# Mutating a nanobody against a CSL zinc finger

Target, CSL zinc finger: MSEEYSQDEAIVVSSISEEYSYISIQKCECGGPLKSKMQSLLFKDNRPFDRLKCECQSCGKEKSFYFDISSFFGKNL

Starting nanobody, numbered sequentially along the chain: QVQLVEYGGGSVQAGGYLRLSCVASGSTSNIYITGWYRQAPGKERELVASIYSNGYTFYADSVKGRFTISRDNAKNTVYLQMNSLKPEDTAVYYCAALVTGGYYRRYWGQGTQVTVSS

A model of the two together, with the target as the first chain:
């Protein structure tokens, strides 16, 4: 699946755990906490990204975050 | 929870081949990466090959062109076809899976021995 987004908006991380730490401090527009529901590997211009599709635990609104995983892609699980 | 069981280890002569299987059971719908690691005596465990949920594959340089990772989603099984085996491929091979989505967690199988005689 291709999804339009700017690579400049991707969050640079060095591990999967940093992706989840980033999500843990984010809030919905309504102020509610977010929980990741799905993780997908995407490529743009041959660079790897993780998309984490999240859902607000208060209002149910969906929001996706895109992480640049170039620094650790293909290495240890 | 996910359980992983490896099959297909054994002894072969150099130049031979083996196919390893990793069968996953339990809550398998959120497996993001499945990979094969190996550990030889006195050495650290190393990634050999991995396959992502979208089908992308990765190989360590030491096995490129000789090993192929593949997946059969209907059987919840990931394979490692090992061709042109060398004595330095001798190791215990472990299957590992990274589950993501609501949390992230790595699961390991028990390991299967591969021995390559010169």
């Amino acid at each position: 699946m291709s999804e339009e987004y700017s690579q400049d908006e991707a969050i640079v991380v060095s591990s999967i755990s940093e992706e989840y730490s980033y999500i843990s401090i984010q809030k919905c527009e309504c102020g509610g906490p977010l929980k990741s529901k799905m993780q997908s590997l995407l490529f743009k211009d041959n660079r790897p990204f993780d998309r984490l599709k999240c859902e607000c635990q208060s209002c149910g609104k969906e929001k996706s975050f895109y992480f640049d995983i170039s620094s650790f892609f293909g290495k240890n699980l | 929870q996910v359980q992983l069981v490896e099959y297909g280890g054994g002894s072969v002569q150099a130049g031979g081949y083996l196919r390893l299987s990793c069968v996953a059971s339990g809550s398998t719908s959120n497996i993001y990466i499945t990979g094969w690691y190996r550990q030889a005596p006195g050495k650290e465990r190393e990634l050999v090959a991995s396959i992502y949920s979208n089908g992308y594959t990765f190989y360590a340089d030491s096995v490129k062109g000789r090993f192929t990772i593949s997946r059969d989603n209907a059987k919840n099984t990931v394979y490692l076809q090992m061709n042109s085996l060398k004595p330095e491929d001798t190791a215990v091979y472990y299957c590992a899976a990274l589950v993501t989505g609501g949390y992230y967690r790595r699961y390991w199988g028990q390991g299967t021995q591969v021995t390559v005689s010169s």

All structures and outcomes here are a model's predictions, plausible but untested by experiment.

## Trial 1

What happens when the nanobody's Thr34 goes to Ser and Gly102 to Pro? Thr34, in CDR1, has no lasting target contact, while Gly102, in CDR3, grazes the target's Tyr20, Lys35 and Ser36.

Predicted binding is improved, and this variant becomes the current lead. Ser34 just reaches the target's Leu77, and Pro102 keeps the glycine's light contacts. So little changes that the contacts hardly explain the gain, though proline may stiffen the loop.

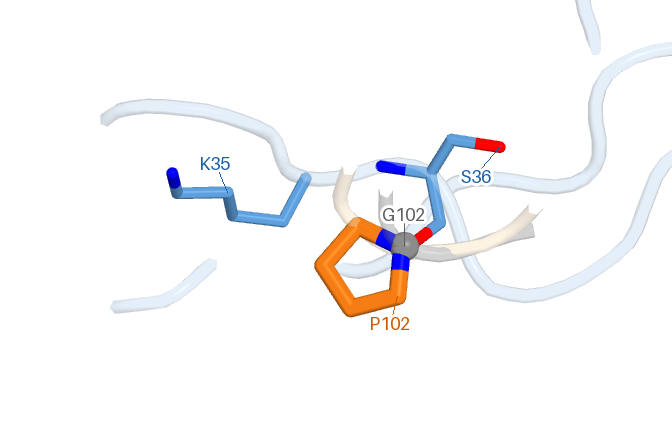
Gly102 to Pro beside the target's Lys35 and Ser36, with the old side chain gray, the new one orange and target residues blue. These views use one predicted model apiece and draw its polar contacts as dashes; the text follows the consensus of the predictions, so the two can differ.

## Trial 2

How does the current lead respond to Tyr56 to Arg with Gly101 to Asp? Tyr56, in CDR2, rests on the target's Leu41, Phe43 and Phe73. The backbone of Gly101, in CDR3, hydrogen-bonds to the target's Tyr20 and Ser36.

Predicted binding is greatly reduced, and the model cannot place the nanobody reliably. Arginine puts a charge on a hydrophobic patch, and aspartate may crowd a close backbone approach. Either could be responsible.

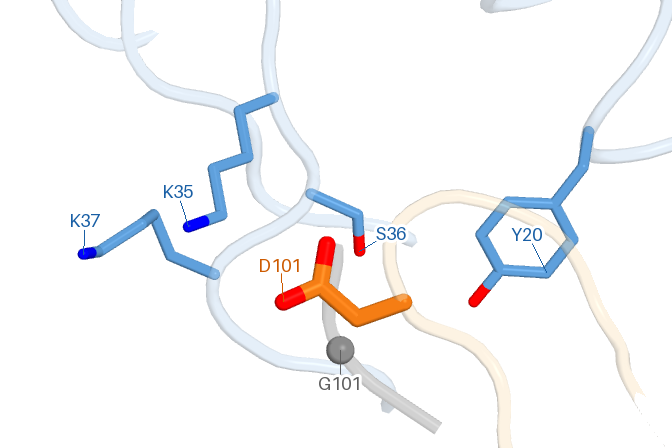
Gly101 to Asp near the target's Tyr20, Lys35, Ser36 and Lys37.

## Trial 3

What comes of Tyr52 to Phe and Thr100 to Leu? Tyr52, in CDR2, lies against the target's Leu41 and Phe73, and Thr100, in CDR3, against its Gln39.

The pair sharply reduces predicted binding, leaving no dependable docking arrangement. Both mutations remove a hydroxyl, and leucine may suit the polar Gln39 poorly, but the earlier contacts offer no firm explanation.

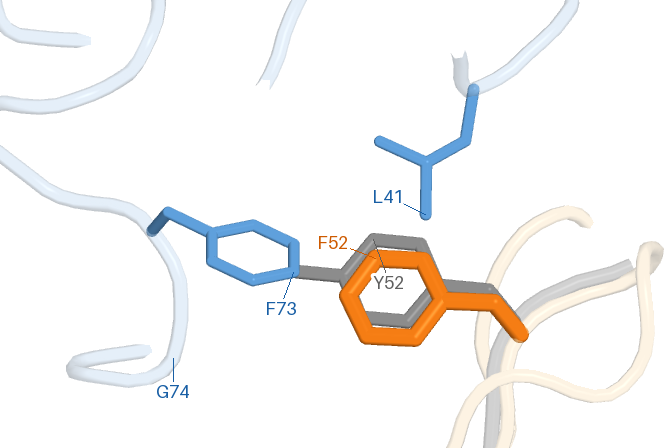
Tyr52 to Phe with the target's Leu41, Phe73 and Gly74.

## Trial 4

What do Ala97 to Arg and Pro102 to Val do in CDR3? Ala97 skims the target's Leu77, and Pro102 its Tyr20, Lys35 and Ser36.

Predicted binding is essentially unchanged, so the current lead stays. Arg97 finds no stable partner, Val102 adds a faint contact with the target's Lys37, and the nanobody's Tyr32 now meets the target's Ile16. Both positions seem peripheral, although opposing effects could cancel.

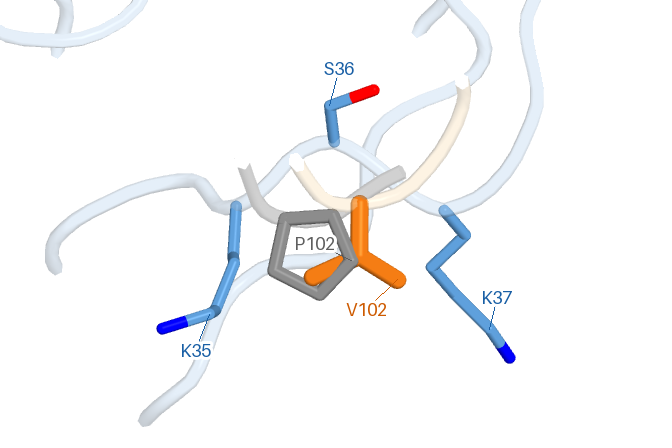
Pro102 to Val alongside the target's Lys35, Ser36 and Lys37.

## Trial 5

What follows from Thr100 to Ile and Gly101 to Ile? Thr100 touches the target's Gln39, and the Gly101 backbone bonds to its Tyr20 and Ser36.

Predicted binding is much reduced, and the nanobody's position becomes uncertain. Adjacent branched, hydrophobic side chains may keep CDR3 from bringing its backbone close to these polar groups.

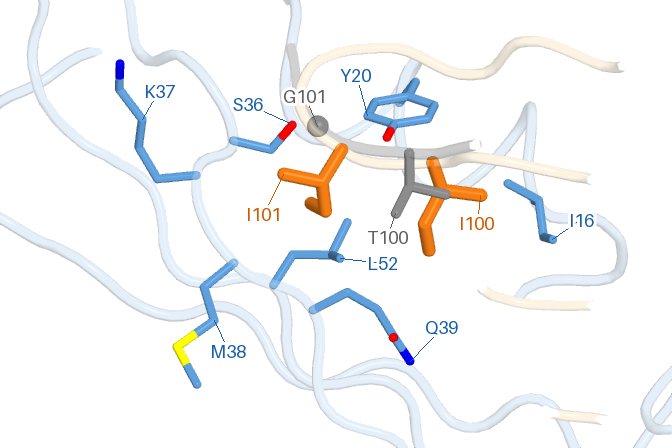
Thr100 to Ile and Gly101 to Ile amid target residues including Tyr20, Ser36, Lys37, Met38 and Gln39.

## Trial 6

How do Tyr32 to Phe and Gly101 to Asn fare together? Tyr32, in CDR1, contacts the target's Gln39, Ser40, Leu41 and Asp50, hydrogen-bonding to Asp50 and the Leu41 backbone. Gly101 bonds to the target's Tyr20 and Ser36.

Predicted binding drops steeply. Phe32 keeps the packing but, lacking a hydroxyl, loses the hydrogen bonds. Asn101 still bonds to Tyr20 and Ser36 and adds contacts with the target's Lys37 and Met38. The missing hydroxyl is a likely cause, though asparagine could also strain the loop.

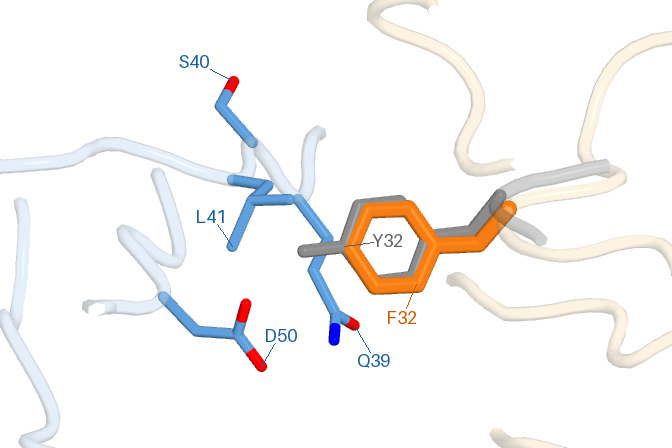
Tyr32 to Phe against the target's Gln39, Ser40, Leu41 and Asp50.

## Trial 7

What if Gly101 to Asn is paired with Tyr104 to Arg? Gly101 bonds to the target's Tyr20 and Ser36. Tyr104, also in CDR3, covers Ile16, Ser17 and Tyr20 on a target helix and hydrogen-bonds to Ser17.

A large reduction in predicted binding follows, with no trustworthy placement. Flexible, charged arginine probably replaces the flat ring poorly, and Asn101 may add its own cost.

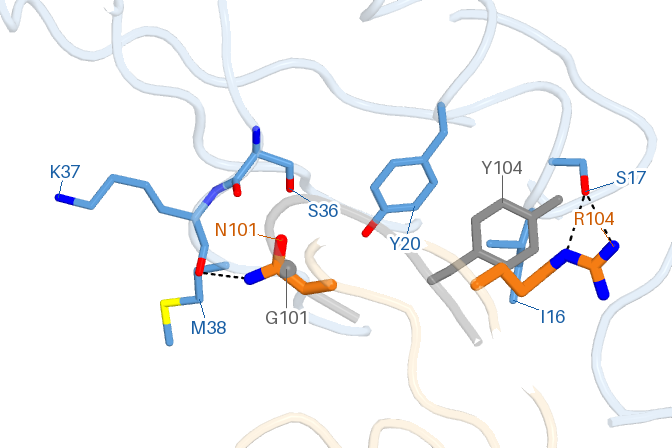
Gly101 to Asn and Tyr104 to Arg near the target's Ile16, Ser17, Tyr20, Ser36, Lys37 and Met38.

## Trial 8

What is the effect of Ile33 to Val and Phe58 to Thr? Both face the loop ending the target chain: Ile33, in CDR1, touches Leu77, and Phe58, in CDR2, touches Gly74.

Predicted binding is greatly improved, making this the current lead. Val33 retains the Leu77 contact, and Thr58 meets both Phe73 and Gly74. The nanobody's framework Leu47 also gains contacts along the target's Gly74, Lys75 and Asn76. Smaller side chains may let this loop settle closer, though neither mutation can be credited alone.

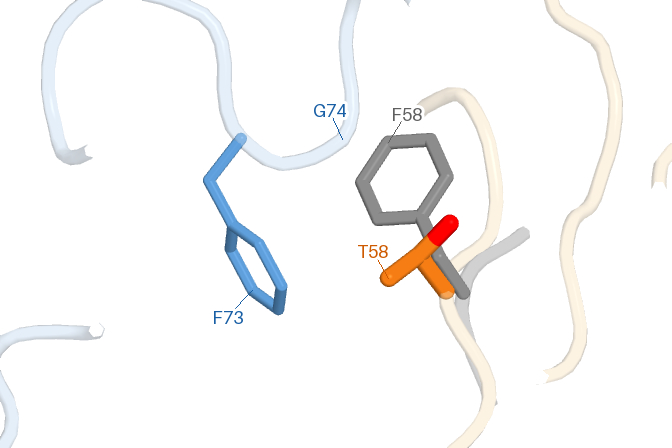
Phe58 to Thr next to the target's Phe73 and Gly74.

## Trial 9

How does the current lead take Tyr32 to Phe with Tyr104 to Ala? Tyr32 lies on the target's Gln39, Ser40, Leu41 and Asp50, bonding to Asp50 and the Ser40 and Leu41 backbone. Tyr104 spans the target's Ile16, Ser17 and Tyr20, bonding to Ser17.

Predicted binding is strongly reduced. Phe32 holds only Gln39, Ala104 holds only Tyr20, and the nanobody's Gly101 loses its backbone bond to Tyr20. Giving up a hydroxyl at one site and a ring at the other apparently loosens both.

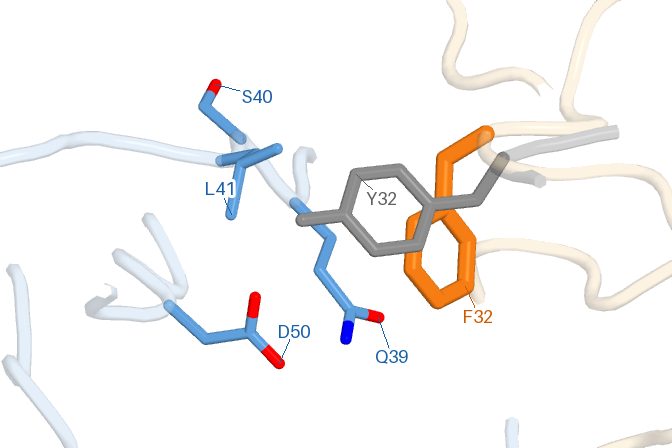
Tyr32 to Phe beside the target's Gln39, Ser40, Leu41 and Asp50.

## Trial 10

What results from Val33 to Phe and Tyr104 to Ala? Val33 touches the target's Leu77, while Tyr104 sits on the helix at Ile16, Ser17 and Tyr20.

The variant is predicted to bind far less well, and its docking is unresolved. Alanine cannot cover the helix as a ring does, and phenylalanine may crowd Leu77.

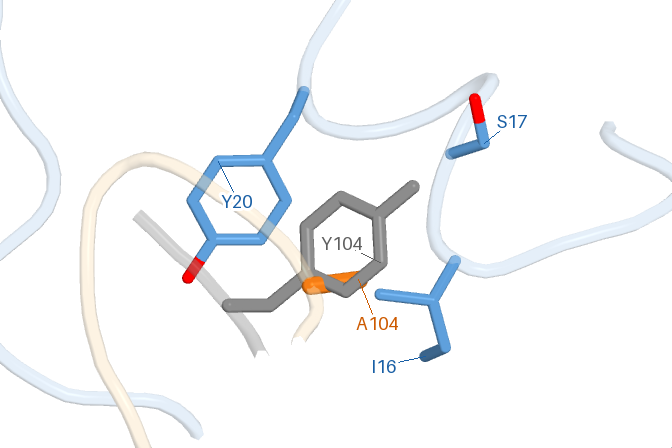
Tyr104 to Ala, overlaid on the earlier design's pose, with the target's Ile16, Ser17 and Tyr20.

## Trial 11

Where do Tyr32 to Asn and Tyr56 to Leu take the design? Tyr32 bonds to the target's Ser40, Leu41 and Asp50, and Tyr56 contacts its Leu41, Phe43 and Phe73.

Predicted binding is heavily reduced, and no convincing complex emerges. Asparagine is polar but probably too short to make the tyrosine's bonds. Leucine is hydrophobic but may cover too little of the aromatic patch.

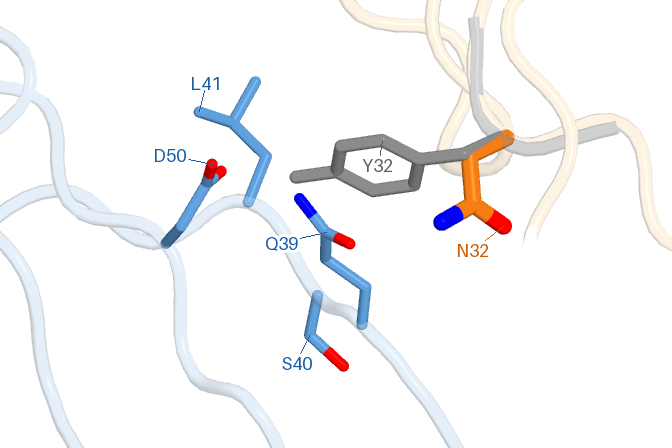
Tyr32 to Asn, superimposed on the earlier design's pose, with the target's Gln39, Ser40, Leu41 and Asp50.

## Trial 12

What about Tyr52 to Arg with Gly101 to Pro? Tyr52 leans on the target's Leu41 and Phe73, and the Gly101 backbone bonds to its Tyr20.

The result is much reduced predicted binding, without a reliable orientation. Arginine brings charge to nonpolar partners, while proline restricts the backbone and removes its amide hydrogen. Either could disturb the fit.

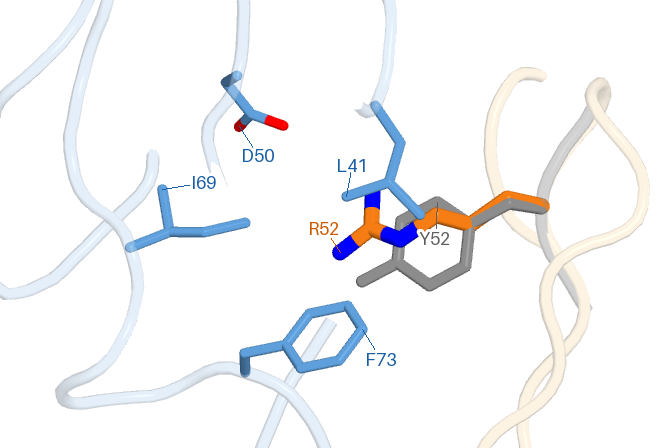
Tyr52 to Arg, laid onto the earlier design's pose, among the target's Leu41, Asp50, Ile69 and Phe73.

## Trial 13

How do Tyr56 to Gln and Tyr103 to Pro affect the complex? Tyr56 covers the target's Leu41, Phe43 and Phe73, whereas Tyr103, in CDR3, only brushes its Tyr20.

Predicted binding falls a long way, and the model settles on no clear arrangement. Glutamine likely matches the hydrophobic patch poorly, and a proline directly after the nanobody's Pro102 could reshape CDR3.

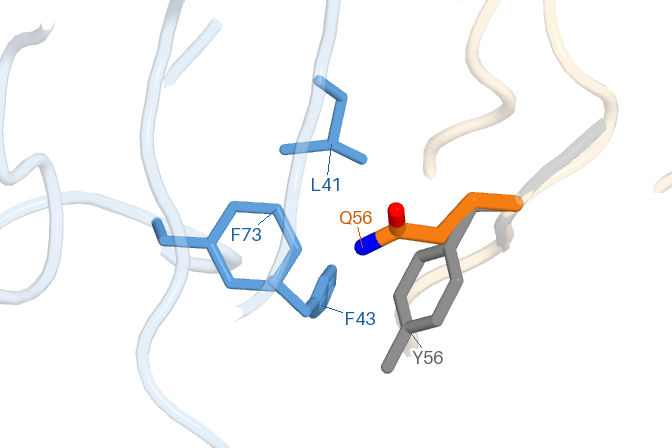
Tyr56 to Gln, overlaid on the earlier design's pose, facing the target's Leu41, Phe43 and Phe73.

## Trial 14

What happens with Tyr32 to Gly and Ser50 to Arg? Tyr32 combines packing and hydrogen bonds around the target's Gln39, Ser40, Leu41 and Asp50. Ser50, in CDR2, lightly touches the target's Leu77.

Predicted binding is severely reduced, with the placement left in doubt. Glycine removes the whole side chain of a likely anchor, and arginine may not fit beside Leu77.

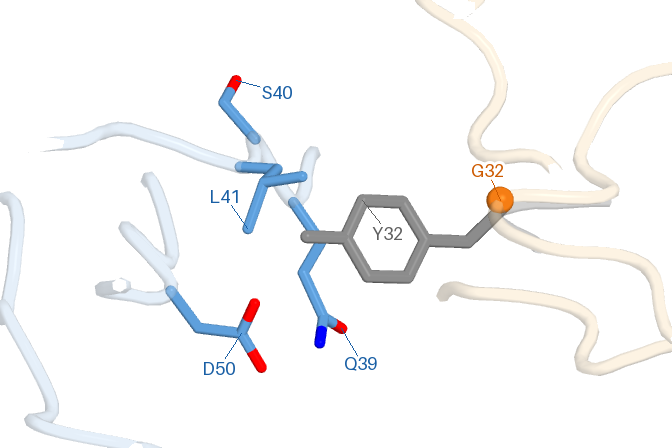
Tyr32 to Gly, set on the earlier design's pose, with the target's Gln39, Ser40, Leu41 and Asp50.

## Trial 15

What do Val33 to Thr and Ser34 to Gln change? Val33 rests against the target's Leu77, which Ser34 only grazes.

Predicted binding is reduced, though not drastically. Thr33 and Gln34 keep the same contacts, so these do not explain the decline. Threonine resembles valine in shape, but its hydroxyl may be less welcome against leucine, as may the larger glutamine.

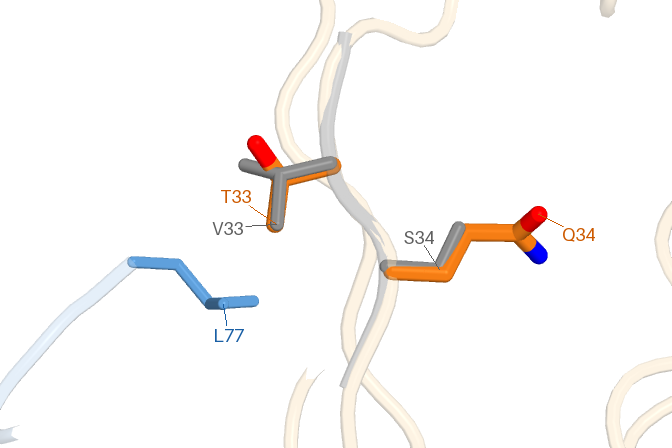
Val33 to Thr and Ser34 to Gln beside the target's Leu77.

## Trial 16

How does Tyr52 to Ile combine with Tyr104 to Arg? Tyr52 contacts the target's Leu41 and Phe73, and Tyr104 its Ile16, Ser17 and Tyr20.

This pair greatly reduces predicted binding and yields no assured docking position. Losing rings from separate patches probably costs packing that isoleucine and arginine cannot restore.

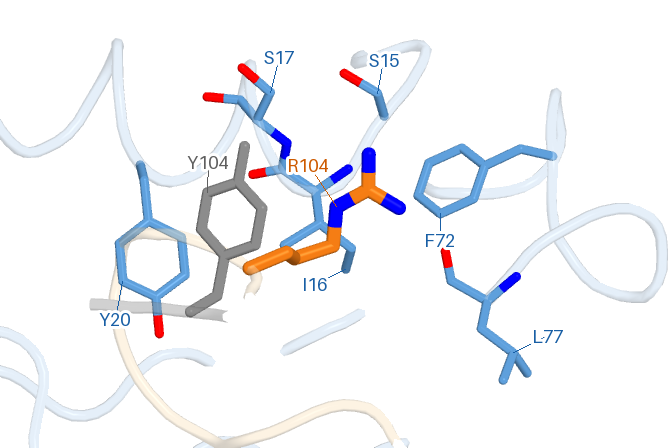
Tyr104 to Arg, superimposed on the earlier design's pose, near target residues including Ile16, Ser17 and Tyr20.

## The resulting design

The best design comes from trial 8, with predicted binding greatly improved over the start and a confidently modelled interface. It carries Ile33 to Val, Thr34 to Ser, Phe58 to Thr and Gly102 to Pro.

Final nanobody: QVQLVEYGGGSVQAGGYLRLSCVASGSTSNIYVSGWYRQAPGKERELVASIYSNGYTTYADSVKGRFTISRDNAKNTVYLQMNSLKPEDTAVYYCAALVTGPYYRRYWGQGTQVTVSS

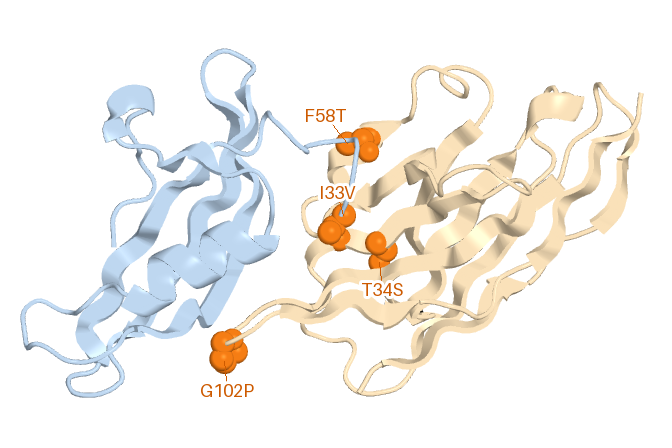
The final complex, with the target pale blue, the nanobody pale orange and side chains that differ from the start as orange spheres.

## What this target wants from a binder

Every trial pairs mutations, so preferences at single positions are inferences. The predictions favor keeping the nanobody's Tyr32, whose hydroxyl reaches the target's Asp50 and the backbone of Ser40 and Leu41. They also favor Tyr52 and Tyr56 over the target's hydrophobic Leu41, Phe43 and Phe73, and Tyr104 on the helix bearing Ile16, Ser17 and Tyr20.

Within CDR3, small residues fare best at Thr100, which bonds to the target's Gln39, and Gly101, whose backbone bonds to its Tyr20. Position 102 appears more tolerant, taking proline or valine.

Along the target's Phe73 to Leu77 loop, the predictions favor the nanobody's compact Val33, Ser34 and Thr58, supported by Tyr37, Leu47 and Arg106. They argue against bulky or polar replacements for Val33, any side chain tried at position 101, and replacing the tyrosines at 32, 52, 56 and 104, even with phenylalanine where it was tried.